The target is a methylated-DNA--protein-cysteine methyltransferase from the Bacteroidota/Chlorobiota group.

Target sequence: MTETIFYKGIVKSPVGNLEITATDKGVRRIEFLDEPITRIYEMNSQVQKCKQQLQEYFKGTRKLFTIDLDLQGTEFQKLVWMSLLTIPYAVTVSYKFIAKMVGDPNAVRAVGMANNKNNIPIIIPCHRIVGNKGSLTGYAGGLWRKDWLINHELEYSNSEKQLNLF

Starting nanobody, numbered sequentially along the chain: QVQLVESGGGLVQAGGSLRLSCAASGFISGNAILWWYRQAPGKEREWVAAIYIATGKTWYADSVKGRFTISRDNAKNTVYLQMNSLKPEDTAVYYCNVILVGPNYSAEEYWGQGTQVTVSA

All structures and changes in binding described here are computed, and none has been confirmed by measurement.

The first candidate carries K57A in the binder's CDR2, and it is predicted to bind much more strongly than the starting design. The lysine has no steady contact with the target, whereas the alanine packs against target K100. Binder W59 now also rests on K100, the backbone of binder T58 hydrogen-bonds to it, and binder W35 reaches target F97, although binder Y52 loses its hydrogen bond to the backbone of target M101. Removing a long, positive side chain probably lets CDR2 settle against a helix that presents a lysine of its own. This candidate becomes the running best.

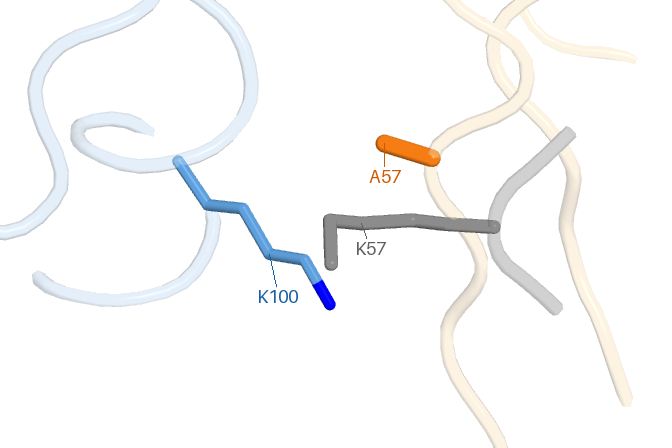
K57A beside target K100, with the old side chain in gray, the new one in orange and target residues in blue. The close-ups each come from a single predicted structure, whose polar contacts are dashed; the text follows the consensus of the predictions, so the two can differ.

The next candidate is A57F/Y105T, and in a word its predicted effect is neutral. The binder nevertheless adopts a different pose. Position 57 moves from target K100 to L69, while position 105 in CDR3 leaves target L69, L71 and M82 for V93. A similar outcome can thus conceal a different interface, and it does not show that either mutation is harmless in the original pose. The K57A design remains the running best.

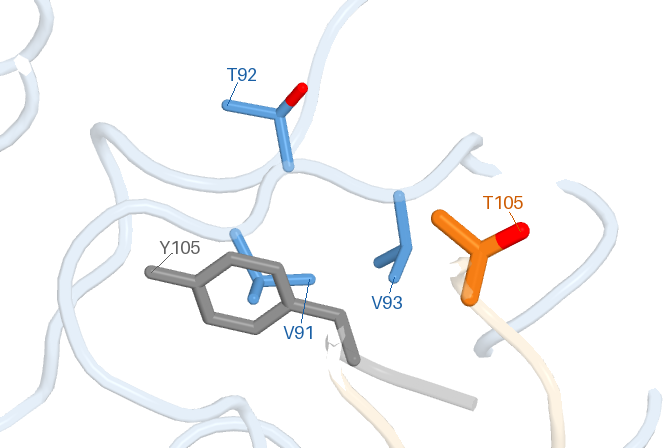
Y105T near target V91, T92 and V93, with the old binder laid onto the new pose.

After A107P in CDR3, the predicted affinity is much lower. The alanine packs against target L64, but with proline the complex cannot be modelled with confidence. Proline restricts the backbone and removes its amide hydrogen, so it may prevent the loop from taking the shape that fits here. The mutation is discarded.

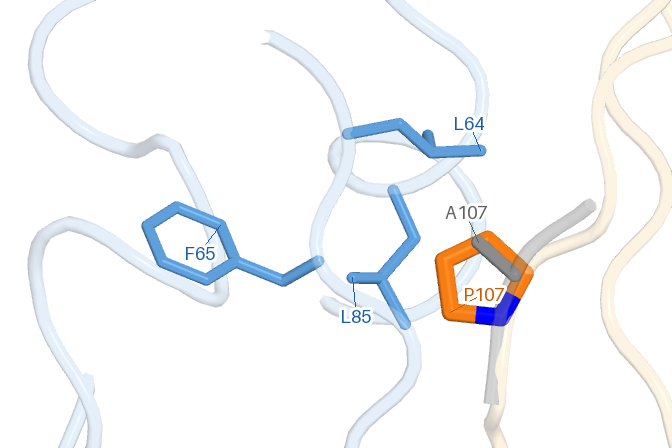
A107P with target L64, F65 and L85.

For S106L, the computed consequence is a large loss in complex formation. The serine only grazes target T66, I67 and D68. The leucine packs against T66 and I67, but the neighboring binder A107 loses its contact with target L64. The larger side chain probably displaces this part of CDR3, so a new contact need not be a net gain. The serine stays.

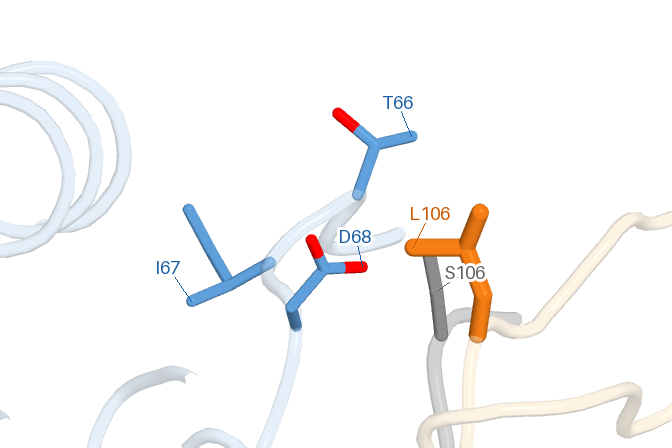
S106L alongside target T66, I67 and D68.

The CDR3 pair S106D/Y110F is predicted to be strongly affinity-reducing. The binder changes pose, and position 106 leaves the target's T66 to D68 stretch to end up just brushing F97. Position 110 has no steady target contact as either tyrosine or phenylalanine. This candidate alone cannot assign the loss to one mutation, and neither is kept.

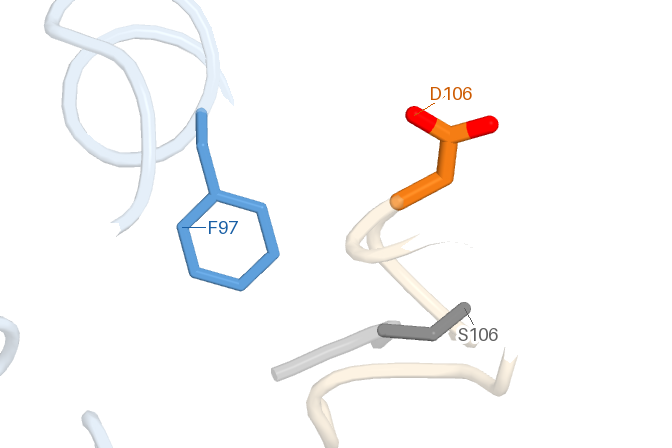
S106D near target F97, with the old binder laid onto the new pose.

Relative to the running best, I33D/Y105E weakens the modelled association. The pose again differs. In CDR1, the isoleucine packs on target F97 and M101, and the aspartate retains only F97. In CDR3, the tyrosine rests on target L69, L71 and M82, whereas the glutamate lies against K133 and makes a backbone hydrogen bond to N132. Both mutations put a charge where there was a nonpolar contact, which plausibly disfavors the original pose, though their shares cannot be separated. Both are dropped.

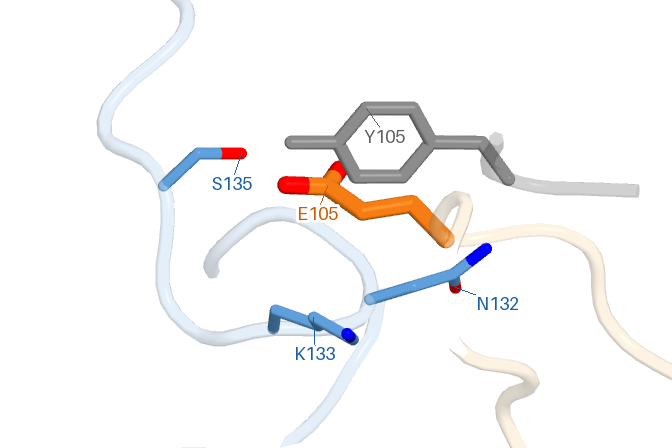
Y105E among target N132, K133 and S135, with the old binder laid onto the new pose.

The T58N/A107G variant is expected to bind far more weakly than the running best. Binder T58 in CDR2 supplies a backbone hydrogen bond to target K100, and binder A107 touches target L64, but the double mutant has no reliable pose. Glycine removes the methyl group at 107 and loosens the loop, while asparagine may support the backbone at 58 less well than threonine does. Either could account for the result, and the running best is unchanged.

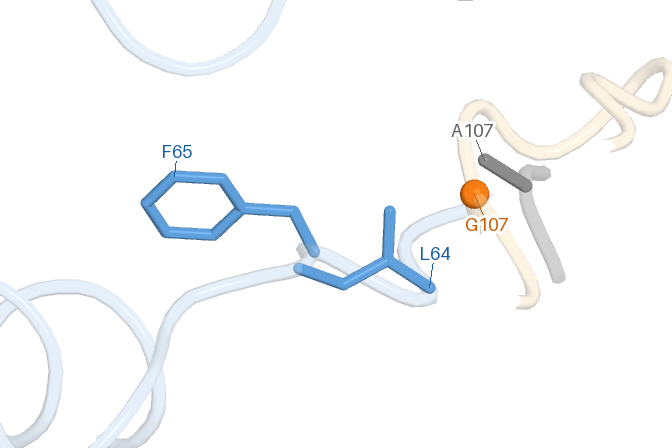
A107G near target L64 and F65, with the variant laid onto the earlier design's pose.

Taken alone, S106D is predicted to be much worse. As in the earlier pair, the pose changes and the aspartate makes only a glancing contact with target F97, so this mutation suffices for a large loss without Y110F. In the original pose it would sit near target D68, and the like charges may repel. Since leucine also fares badly, the site seems to prefer a small, uncharged residue, and serine is retained.

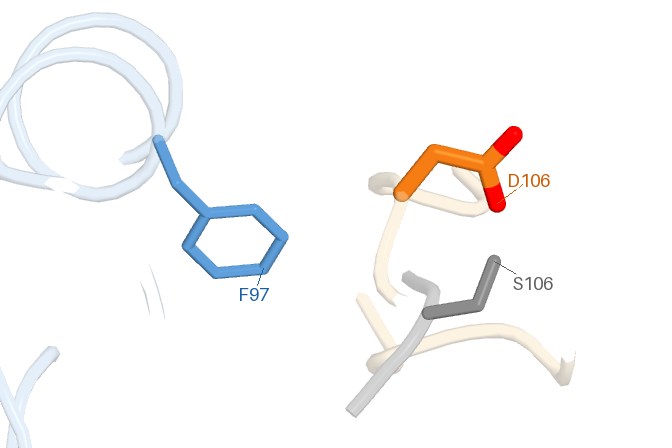
The single mutation S106D near target F97, with the old binder laid onto the new pose.

After Y110N, the computed affinity is much lower. The binder takes another pose, yet neither the tyrosine nor the asparagine has a steady contact with the target. Direct contacts therefore do not explain the loss, and an effect on the shape of CDR3 is only a possibility. The mutation is not carried forward.

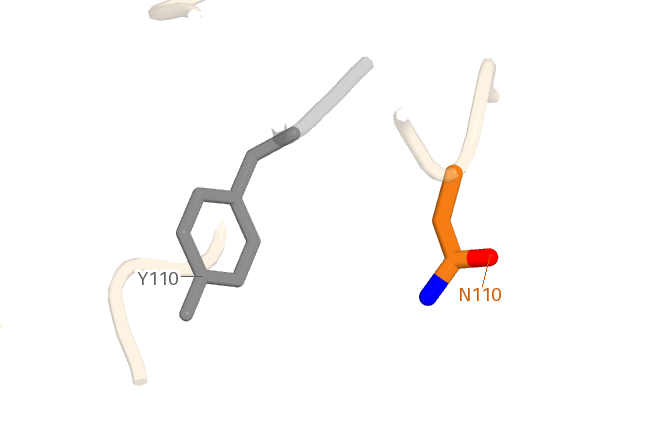
Y110N with the old binder laid onto the new pose and no target residue close enough to be drawn.

For complex formation, E109T/Y110R is predicted to make essentially no difference. Binder E109 lightly touches target L64 and P88, and the threonine packs against L64. Framework residue W47 of the binder also gains a contact with target L165, while the arginine at 110 stays free of the target. Tyrosine is evidently not indispensable at 110, at least alongside T109, but the added contacts bring no clear benefit. The K57A design still stands.

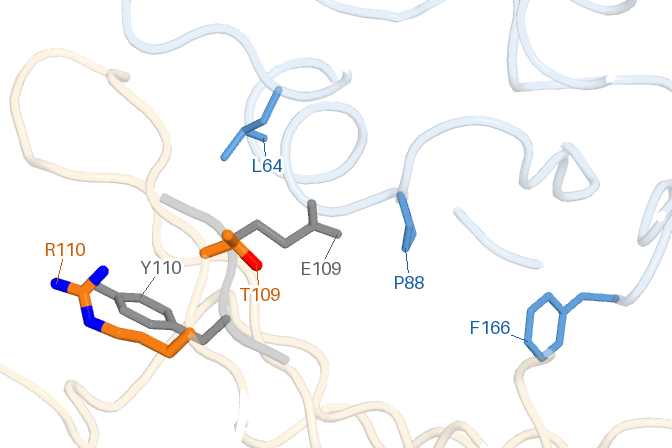
E109T/Y110R with target L64, P88 and F166.

The mutation T58G is expected to be strongly affinity-reducing. Binder T58 hydrogen-bonds to target K100 through its backbone, which glycine could in principle also do, yet no dependable pose emerges. The branched threonine side chain probably helps hold the backbone in position, a reading also compatible with the T58N/A107G result. Threonine is kept.

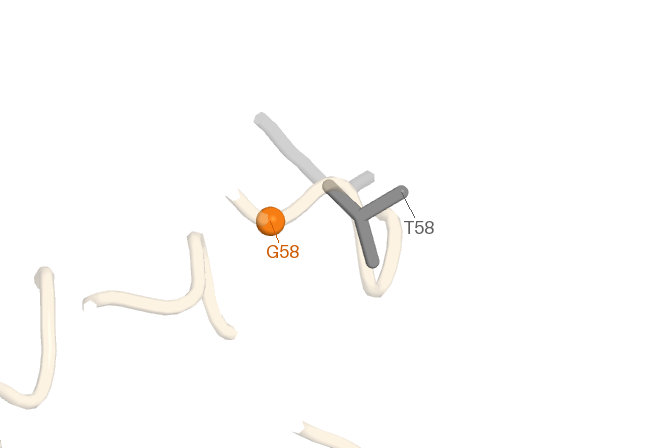
T58G, with no target residue close enough to be drawn.

Relative to the running best, I33T/W59S strengthens the predicted association. Binder position 33 exchanges its packing on target F97 and M101 for a hydrogen bond to target T86. In CDR2, W59 covers target F97, K100 and M101, whereas the serine touches only F97. Binder W35 loses F97 but gains a hydrogen bond to the backbone of target T86. Binder T55 gains one to the backbone of target M101, and binder A57 now packs on M101 too. The smaller side chains may let the surfaces approach closely enough for these bonds, although neither mutation can be credited alone. Both join K57A in the new running best.

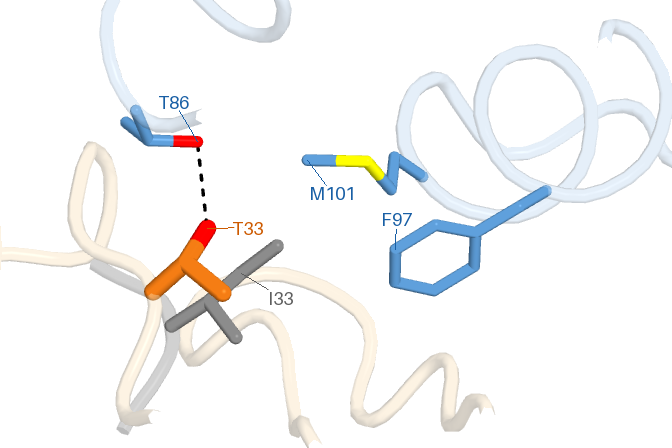
I33T with target T86, F97 and M101.

The A57M variant is predicted to show much weaker binding than this running best. The alanine packs on target K100 and M101, and the methionine adds F97, but the pose shifts and binder T33 loses its hydrogen bond to target T86. The longer side chain probably acts as a wedge. This fits the gain on replacing lysine, and the earlier phenylalanine appeared only in a different pose. Alanine stays.

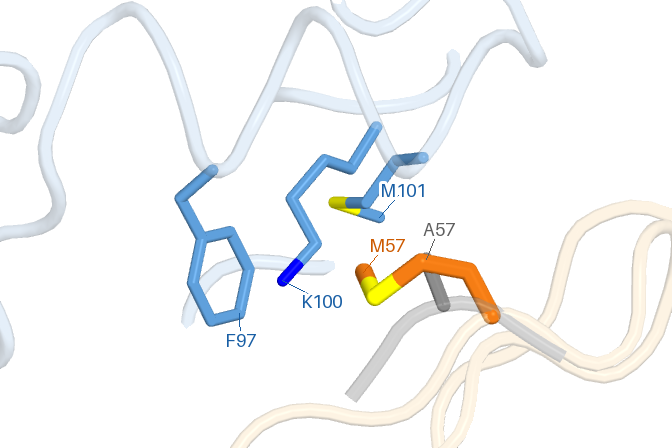
A57M against target F97, K100 and M101.

In a word, the prediction for N104R/Y105F is worse. Binder N104 packs on target D68 and forms a backbone-to-backbone hydrogen bond with target L69. In the variant's different pose, the arginine has no steady contact, despite a charge that might have suited D68. The phenylalanine lies on target V93, S94 and F97 in place of L69, L71 and M82. The CDR3 tip thus loses its former hold, through either mutation or both, and the pair is set aside.

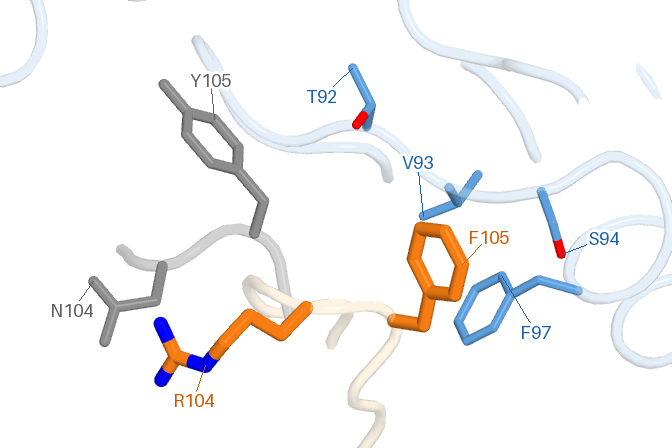
N104R/Y105F near target T92, V93, S94 and F97, with the old binder laid onto the new pose.

After A32T in CDR1, the modelled affinity is much lower. Alanine and threonine both make only marginal contact with target T86, so the contacts offer no explanation. The branched side chain might disturb the loop next to binder T33, but that is conjecture. Alanine is retained.

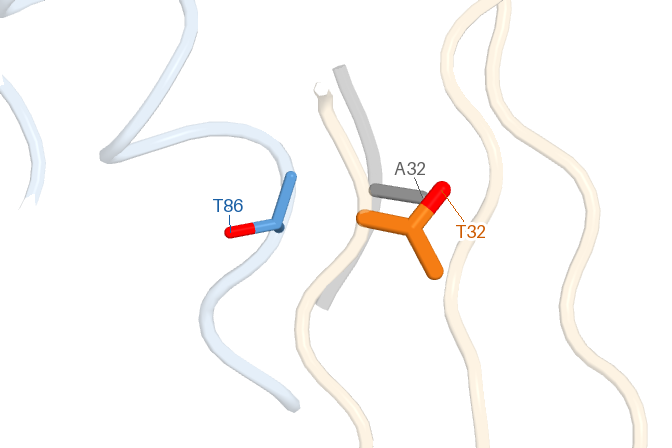
A32T beside target T86.

For I53Y in CDR2, the predicted consequence is a gain in complex formation. Neither residue touches the target steadily, so the benefit cannot be traced to a new contact. The tyrosine may instead support the loop that carries binder T55 and A57. It is added to the running best.

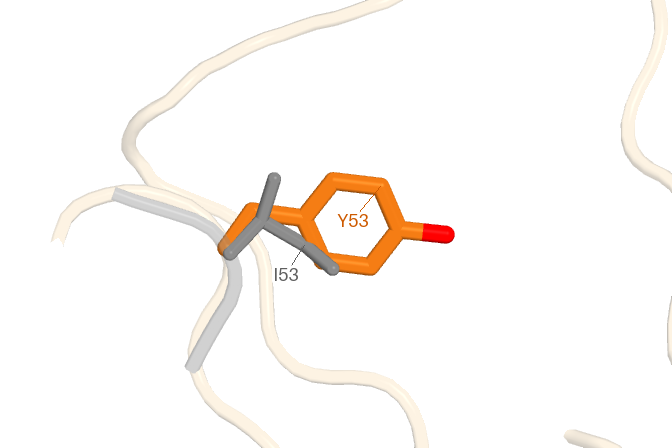
I53Y, with no target residue near enough to be drawn.

The pair Y105R/A107G is computed to be strongly affinity-reducing. Binder Y105 packs on target L69, L71 and M82, and binder A107 on target L64, but neither replacement keeps a steady contact. The pose shifts, and binder T55 and N104 lose their packing on target M101 and D68, respectively. Binder V101 gains a contact with target T86, which does not compensate. The likely cause is the loss of nonpolar anchoring in CDR3, though the two mutations are not separated. Neither is kept.

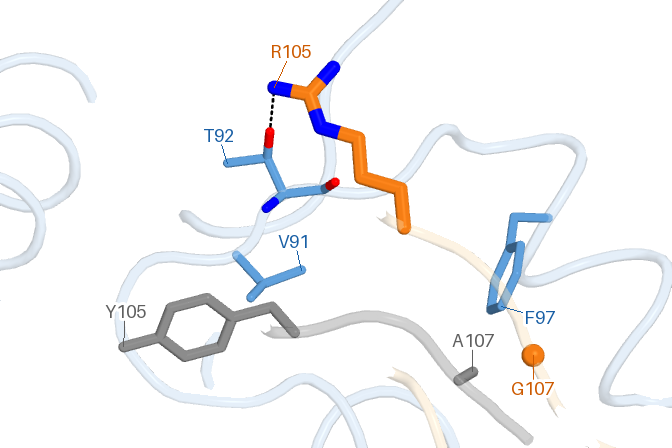
Y105R/A107G near target V91, T92 and F97, with the old binder laid onto the new pose.

The best design overall is I33T/I53Y/K57A/W59S. It has a confidently modelled interface and is predicted to bind far better than the starting nanobody.

Final sequence: QVQLVESGGGLVQAGGSLRLSCAASGFISGNATLWWYRQAPGKEREWVAAIYYATGATSYADSVKGRFTISRDNAKNTVYLQMNSLKPEDTAVYYCNVILVGPNYSAEEYWGQGTQVTVSA

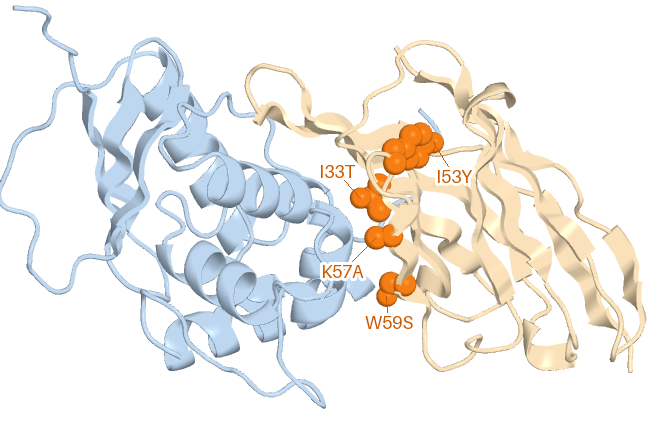
The whole final complex, with the target in pale blue, the binder in pale orange and the side chains that differ from the start as orange spheres.

Against the target helix bearing F97, K100 and M101, the predictions favor a compact CDR2 surface. This means alanine at binder position 57, threonine at 58 to support its backbone bond to target K100, and T55 bonding to the target backbone. They favor T33 and S59 as a pair, with binder T33 and W35 hydrogen-bonding to target T86, and W35 also packing on target I87, P88 and V91. Binder A32 and Y53 are preferred for reasons the contacts do not reveal.

In CDR3, the predictions favor keeping N104 with its backbone bond to target L69, the aromatic Y105 on target L69, L71 and M82, a small, uncharged residue at 106, and A107 against target L64. Binder I99 and V101 add nonpolar packing on target L85, T86 and P88, and binder E44 hydrogen-bonds to target N158, although these positions are untested. The predictions disfavor long side chains at binder position 57, bulk or negative charge at 106, glycine at 58, proline at 107 and asparagine at 110. Candidates with a charge at 105 or glycine at 107 also fare poorly, though always in combination with another mutation.